# Tuning an antibody against the chaperone NapD

The target is NapD, a chaperone from Pseudomonadota. Its site is a stretch of beta strands, mixing hydrophobic and polar side chains, together with nearby loops.

Target sequence: MNLCSMVLNARPAQAAAVRTRLEAIEGVEVHAVSDTGRLVLTLEHPDRTYYAETMMQMHNVAGVLSAALIYEFHDEQEVTQKEVSQ

Starting antibody Fv: VH: QVQLQESGPGLVKPSETLSLTCTVSGGSVSDRRYQWGWIRQPPGKGLEWIGSIQSSGLTQYNPSLKSRVTISVDTSKNQFSLKMNSMTAADTAVYYCARQIGVSDYGGKPKFMNDFDYWGQGTLVTVSS VL: QSALTQPPSVSGAPGQRVAISCTGSSANIGAGLSVHWYQQLPRTAPKLLIYGNDQRPSGVPDRFSGSQSGTSASLVITGLQPEDEADYFCQSFDIDNIMVVFGTGTKVTVL

The two are predicted to dock like this:
Amino acid sequence: MNLCSMVLNARPAQAAAVRTRLEAIEGVEVHAVSDTGRLVLTLEHPDRTYYAETMMQMHNVAGVLSAALIYEFHDEQEVTQKEVSQ
Amino acid sequence: QVQLQESGPGLVKPSETLSLTCTVSGGSVSDRRYQWGWIRQPPGKGLEWIGSIQSSGLTQYNPSLKSRVTISVDTSKNQFSLKMNSMTAADTAVYYCARQIGVSDYGGKPKFMNDFDYWGQGTLVTVSS
Amino acid sequence: QSALTQPPSVSGAPGQRVAISCTGSSANIGAGLSVHWYQQLPRTAPKLLIYGNDQRPSGVPDRFSGSQSGTSASLVITGLQPEDEADYFCQSFDIDNIMVVFGTGTKVTVL
Repeated sequence: MNLCSMVLNARPAQAAAVRTRLEAIEGVEVHAVSDTGRLVLTLEHPDRTYYAETMMQMHNVAGVLSAALIYEFHDEQEVTQKEVSQ
Repeated sequence: QVQLQESGPGLVKPSETLSLTCTVSGGSVSDRRYQWGWIRQPPGKGLEWIGSIQSSGLTQYNPSLKSRVTISVDTSKNQFSLKMNSMTAADTAVYYCARQIGVSDYGGKPKFMNDFDYWGQGTLVTVSS
Repeated sequence: QSALTQPPSVSGAPGQRVAISCTGSSANIGAGLSVHWYQQLPRTAPKLLIYGNDQRPSGVPDRFSGSQSGTSASLVITGLQPEDEADYFCQSFDIDNIMVVFGTGTKVTVL
């Protein structure tokens, strides 16, 4: 299972629209929004490739000015073991 | 049961660097479910979060302290550490290490939490010439 | 410099009810971030008392309860006992500064 929490920054006037766009993304839940346009969310997904691509694309969601990773959890054993054995 | 223990010098001269280590027992600093935090308390005053680290190296720092703080983890010794440069009398405090729950599973859903469920006993650090 | 505001002290007689307020802002409690509470007995480390606004860890008596509304939270102690004399701190997360924030602390005195 892959999980992170992030803080994203948007203009205050756009924060509601940005929240709607983020919540349309599979695995994303927005937990809080400040009056200054900061949003805290989680991304949780079992597919490692989808999770990684989605995390990298947070910066490109329309209206997002910045994104900071706060917490991450993933099953590292799956990736390292398979790639080393070749 | 997880236990945390701070160690390091109790006296630091002004302008010098504080170096503290927290030893974790009954659990693993490598457990990716947890963050590991440093919090300080000046005598007779409140609590101030200094920063937190995951074993991956992902760190967060209090913005007011960030320029002079480094937190690190040593998985081989099951420890995490605090370095704070340019100490002044205002940095005299009890320093605590603590285990932090960043996100927890609550009713099958992730919840953004950040509570500290286990604390060390604390170590007093005095900055005096 | 971000701190949650608590009254410096509250007092009550044994058996009475005391309440401790924790006032934040739209950047923390008011944004929907959870509030946690810690009890600090004299010369000891803080101990987690309430997490997630209103949840008690195992071993915490049910005379301790928490709640949250708007930009504020409250810790209530009913049936006040002499061993409840301690400092109490609230905690939340500030998303504007991306930091853990603690309250200023409240000393509970049992008369």

Every structure and binding outcome here is computed, and none is measured. Binder residues carry H: for the heavy chain or L: for the light, numbered sequentially along each chain, while target residues have no prefix. Each trial mutates the template, the best design so far, which is replaced only when the prediction improves.

## 1. What does H:R32N/H:Q54Y do to the complex?

The pair is predicted to destabilize it severely. In CDR-H1, asparagine keeps the arginine's contact with F73 but trades its E76 salt bridge for a hydrogen bond to the H74 backbone. In CDR-H2, tyrosine still lies against Y71 but bonds to the backbone of I70 instead of E72. H:R33 and H:L58 both lose contacts with Y71, which may explain the cost.

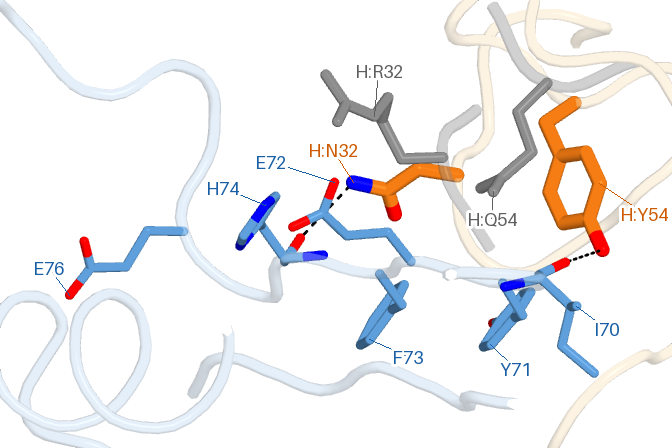
H:R32N/H:Q54Y near Y71, E72, F73 and E76, with old side chains gray, new ones orange and target residues blue. The close-ups each come from a single predicted structure, whose polar contacts are dashed; the description keeps to bonds found in a majority of the models.

## 2. How does L:S26T/L:A31V fare in CDR-L1?

Predicted affinity holds steady. Threonine loses the serine's hydrogen bond to D35, while valine rests on A32, V33 and S34, which alanine only grazes. The pose shifts, and gain and loss may cancel.

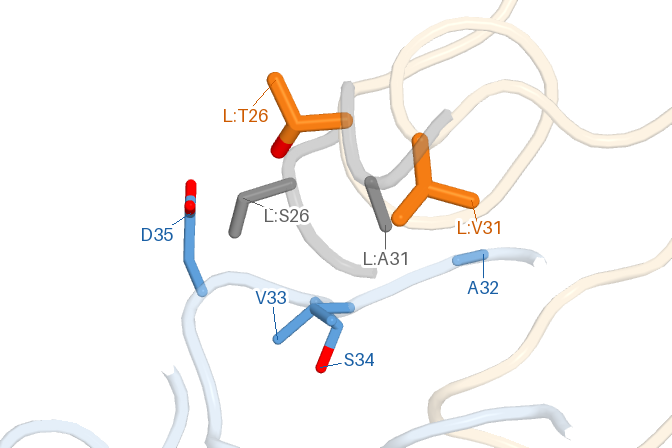
L:S26T/L:A31V beside A32, V33, S34 and D35.

## 3. What comes of shortening a CDR-H2 side chain with H:Q60N?

By the model, binding is about as likely as before. Glutamine hardly meets L69 and I70, whereas asparagine hydrogen-bonds to the I70 backbone. Losses elsewhere, including the salt bridge from H:R32 to E76, may offset this.

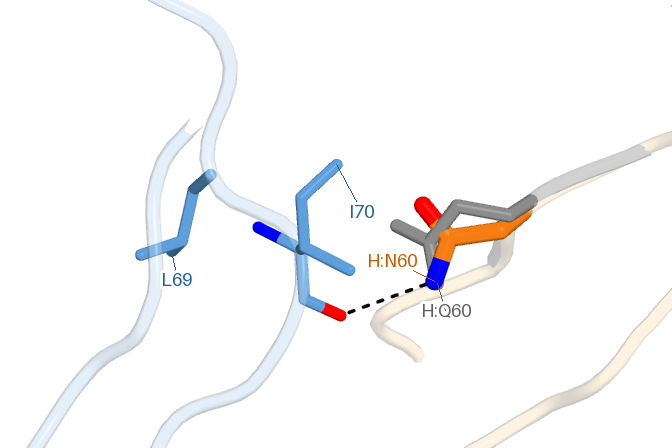
H:Q60N near L69 and I70, with the old binder laid onto the new pose.

## 4. And the same shortening in H:Q54N?

Predicted affinity decreases. Glutamine lies against Y71 and hydrogen-bonds to the E72 backbone, but asparagine does neither. The pose shifts, and H:R33 loses its backbone bond to Y71. The amide apparently needs glutamine's extra methylene to reach its partner.

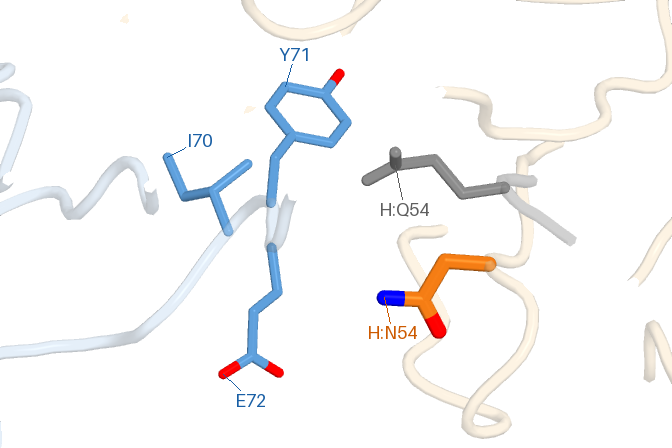
H:Q54N beside I70, Y71 and E72.

## 5. What if H:R32G removes a CDR-H1 side chain?

The mutation is predicted to stabilize the complex, and it enters the template. Arginine's contacts with F73 and E76 give way to a hydrogen bond from the glycine backbone to Y71. In CDR-H3, H:I101 and H:S104 now meet K82, and H:D115 forms a salt bridge with it. Glycine's small size and flexibility may let both loops settle closer.

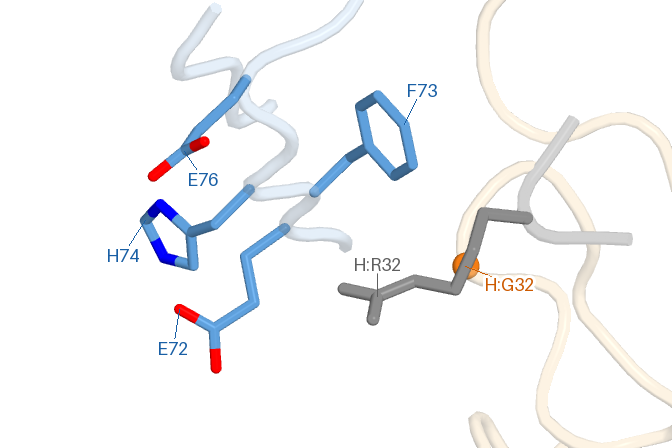
H:R32G with E72, F73, H74 and E76.

## 6. How does the design respond to H:Q54Y/L:D96A?

It is far less likely to bind, by the model. The mutations remove the glutamine that bonds to E72 and the CDR-L3 aspartate that bonds to S34 and T36. The antibody cannot be placed reliably, so its new contacts are unknown, and neither mutation can be blamed alone.

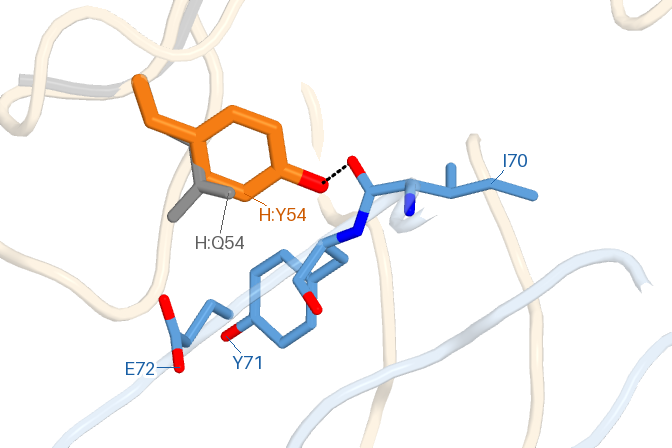
H:Q54Y near I70, Y71 and E72.

## 7. What does H:D105Y/H:Y106E change in CDR-H3?

Predicted affinity increases, and both mutations are carried forward. H:D105 touches V79, whereas H:Y105 lies against L3 and E44 and hydrogen-bonds to the latter. A neutral donor plausibly suits this acidic neighbor better than aspartate does. Position H:106 makes no lasting contact before or after, though its contribution cannot be separated out.

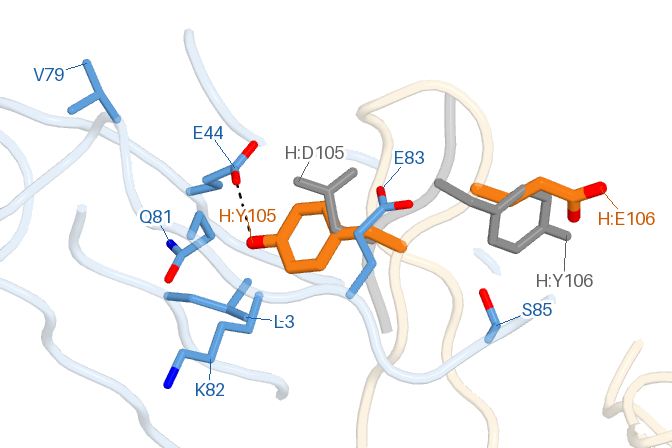
H:D105Y/H:Y106E near L3, E44, V79 and K82.

## 8. Does L:I95L/L:D96S matter in CDR-L3?

Predicted affinity is essentially unchanged. Leucine keeps isoleucine's contacts with S34, R38 and V40, and exchanges A32 and V33 for V7. Serine loses the aspartate's bonds to S34 and T36, but both new residues bond to R38 through their backbones, which may keep the loop anchored.

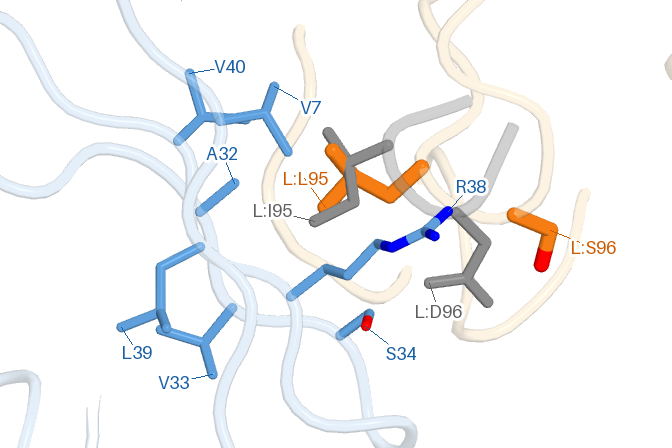
L:I95L/L:D96S among V7, S34, R38 and V40.

## 9. What happens when H:Q60Y adds a ring to CDR-H2?

The modelled complex is about as stable as before. In this template, glutamine bonds to the L69 backbone and touches I70. Tyrosine keeps only the I70 contact, but H:Q35 and L:I98 also engage I70, perhaps compensating.

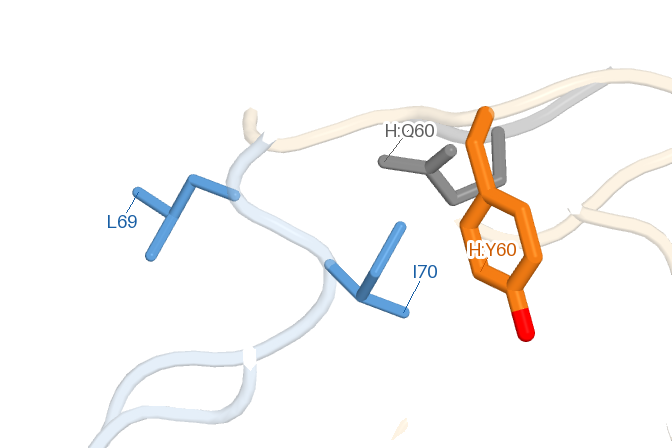
H:Q60Y beside L69 and I70.

## 10. How does CDR-H3 take the bulkier H:S104M/H:P110Y?

The design is neither more nor less likely to bind, by the model. Methionine reaches K82, where serine has no stable contact, and tyrosine swaps proline's T42 for L3, E44 and V79. However, H:Y105 loses L3 and E44, suggesting that the two tyrosines compete for one patch.

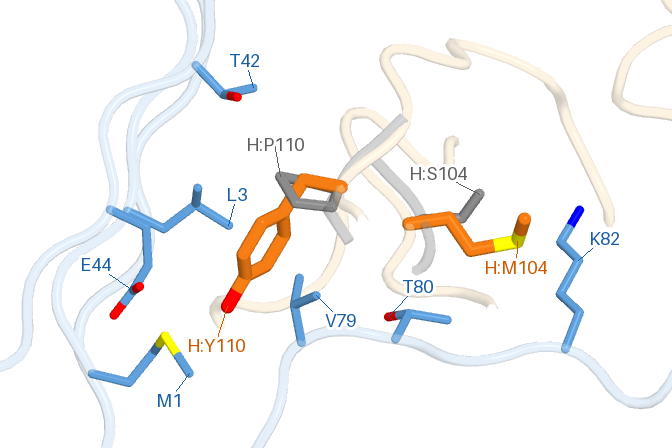
H:S104M/H:P110Y with L3, T42, E44, V79 and K82.

## 11. What about H:S104T alone?

Predicted affinity stays level. Neither serine nor threonine holds a contact from this CDR-H3 position, so the added methyl seems to have nothing to rest on.

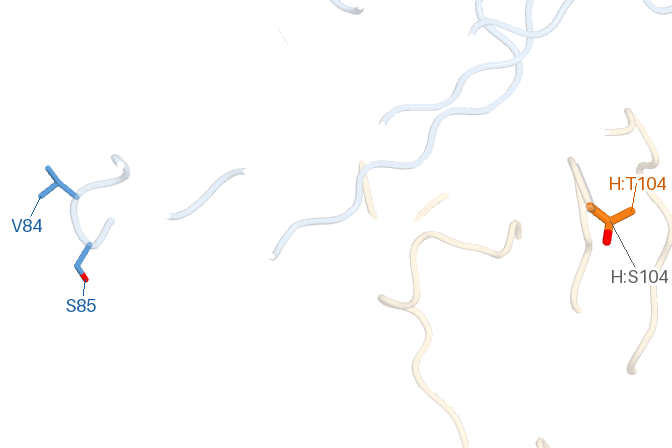
H:S104T with V84 and S85.

## 12. What follows when H:Y34F removes a hydroxyl?

The predicted stability of the complex is much the same. Neither ring consistently meets the target from this CDR-H1 position, so no interface bond is lost.

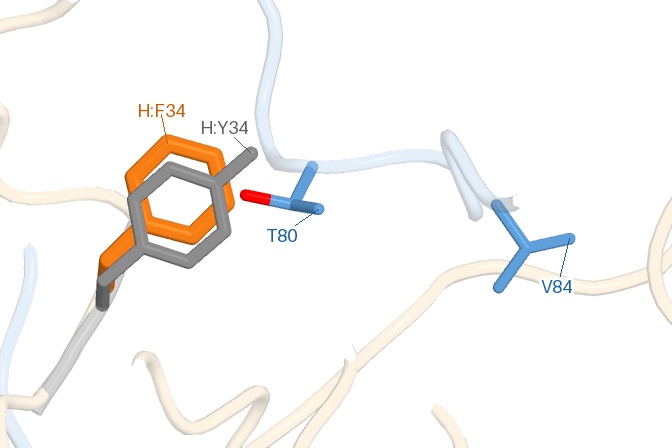
H:Y34F with T80 and V84.

## 13. What is the effect of H:Y34L/H:G107R?

Modelled affinity shows no clear change. Leucine only brushes T80, and the CDR-H3 arginine, like the glycine before it, finds no regular partner. H:R33 gains contacts with E78 and V79 while H:G32 loses its bond to Y71, possibly an even trade.

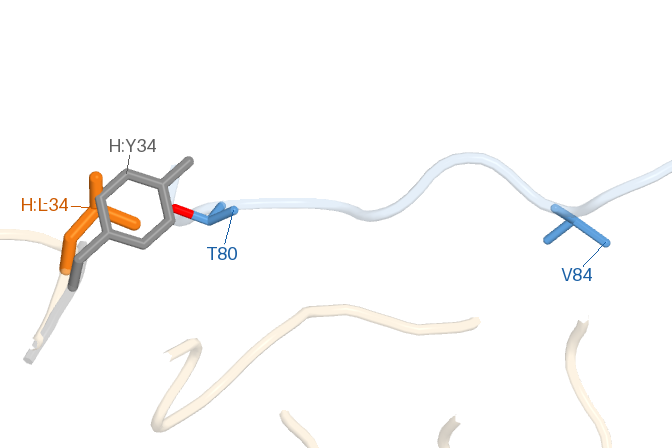
H:Y34L with T80 and V84.

## 14. Does L:A27T make a difference in CDR-L1?

By the model, the chance of binding is about the same. Alanine skims S34, and threonine skims D35 and T36 as well, without gripping any of them. Nearby, L:I95 loses V33 and L:D96 loses its backbone bond to R38, at no evident cost.

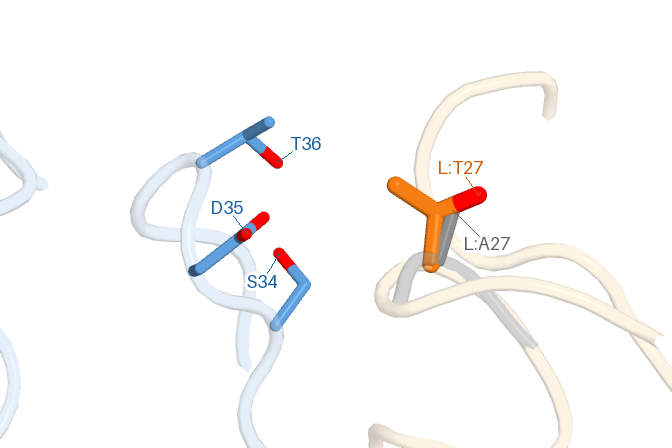
L:A27T beside S34, D35 and T36.

## 15. Where does H:L58Y/H:F112N lead?

Predicted affinity decreases sharply. In CDR-H2, leucine spans L69, I70 and Y71, but tyrosine retains only L69. In CDR-H3, phenylalanine covers S5, H31 and V40, whereas asparagine offers just a hydrogen bond to S5. Lost hydrophobic packing across the strands is a likely cause, though each mutation's share is unknown.

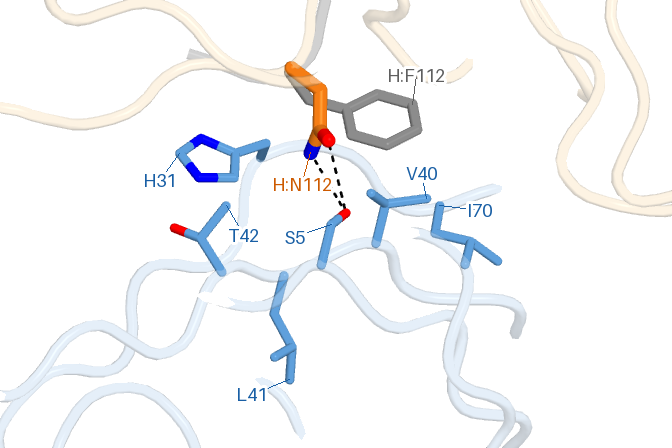
H:F112N among S5, H31, V40 and I70.

## 16. What does H:Q60N/H:Y105H do?

The design is more likely to bind, by the model, and both mutations join the template. Asparagine bonds to the backbone of I70 instead of L69. Histidine gives up tyrosine's contact with L3, keeps the E44 bond, touches V79 and pairs backbone to backbone with T80. H:Q60N alone is neutral in trial 3, which hints at a role for histidine, but that comparison uses an earlier template.

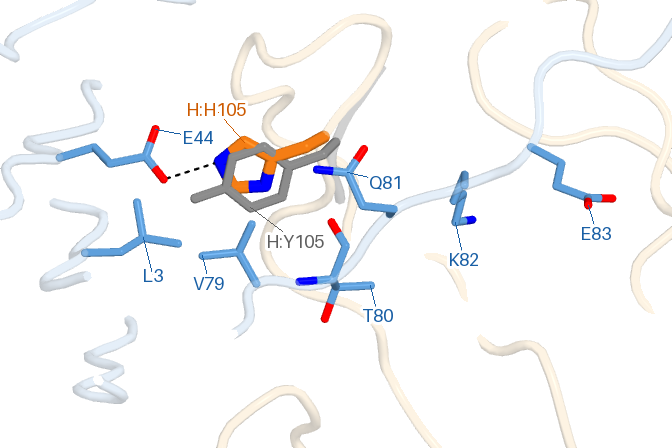
H:Y105H with L3, E44, V79 and T80.

## 17. How does H:Q54Y/H:E106Y fare?

It is predicted to destabilize the complex greatly. H:Y54 stays against Y71 but lacks glutamine's bond to the E72 backbone, and H:P110 loses T42. Position H:106 has no lasting contact either way. Every trial containing H:Q54Y does far worse, making it the likely cause, although it is never tested alone.

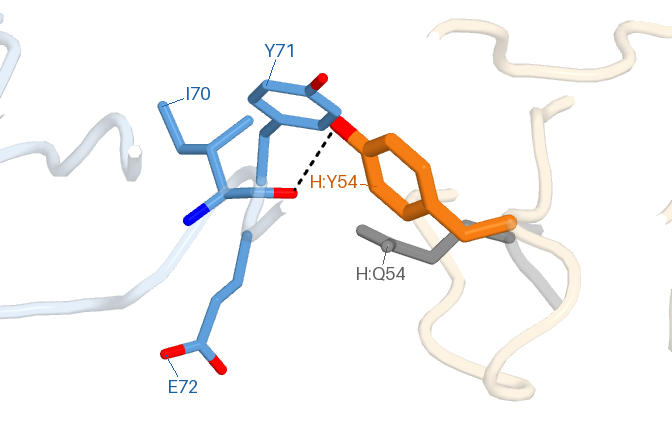
H:Q54Y beside I70, Y71 and E72.

## Which design comes out best?

The best is the template from trial 16, carrying H:R32G/H:Q60N/H:D105H/H:Y106E relative to the start. Its predicted affinity is far higher than the starting design's, and its interface is modelled with confidence.

Final design: VH: QVQLQESGPGLVKPSETLSLTCTVSGGSVSDGRYQWGWIRQPPGKGLEWIGSIQSSGLTNYNPSLKSRVTISVDTSKNQFSLKMNSMTAADTAVYYCARQIGVSHEGGKPKFMNDFDYWGQGTLVTVSS VL: QSALTQPPSVSGAPGQRVAISCTGSSANIGAGLSVHWYQQLPRTAPKLLIYGNDQRPSGVPDRFSGSQSGTSASLVITGLQPEDEADYFCQSFDIDNIMVVFGTGTKVTVL

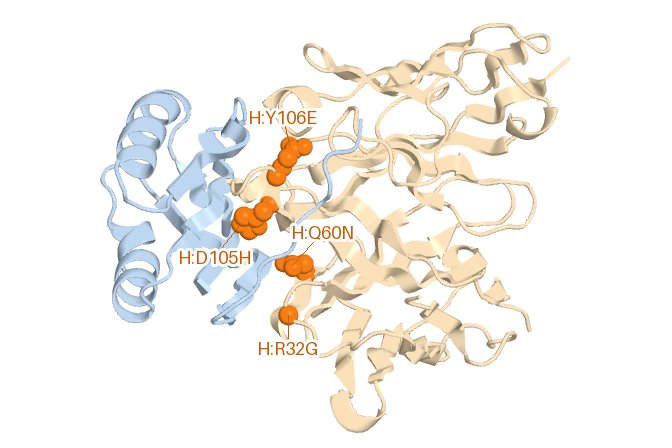
The whole final complex, with the target pale blue, the binder pale orange and side chains that differ from the start as orange spheres.

## What does NapD want from a binder?

Along the strand from L69 to F73, the predictions favor well-placed hydrogen bonds: glutamine at H:54 reaching the E72 backbone, and glycine at H:32 bonding to Y71. Asparagine at H:60 bonds to I70, though that position tolerates alternatives.

Across the strands, they favor hydrophobic cover from H:L58, H:V103, H:F112 and an aliphatic residue at L:95. Beside E44, the preferred designs have a hydrogen-bonding ring at H:105, while H:R33 and H:D115 form salt bridges with E78 and K82.

The predictions argue against shortening H:Q54 or making it tyrosine, and against replacing H:L58 and H:F112 together with more polar residues. They show little return from extra bulk at the rim, or from aiming a second ring at a patch that is already covered.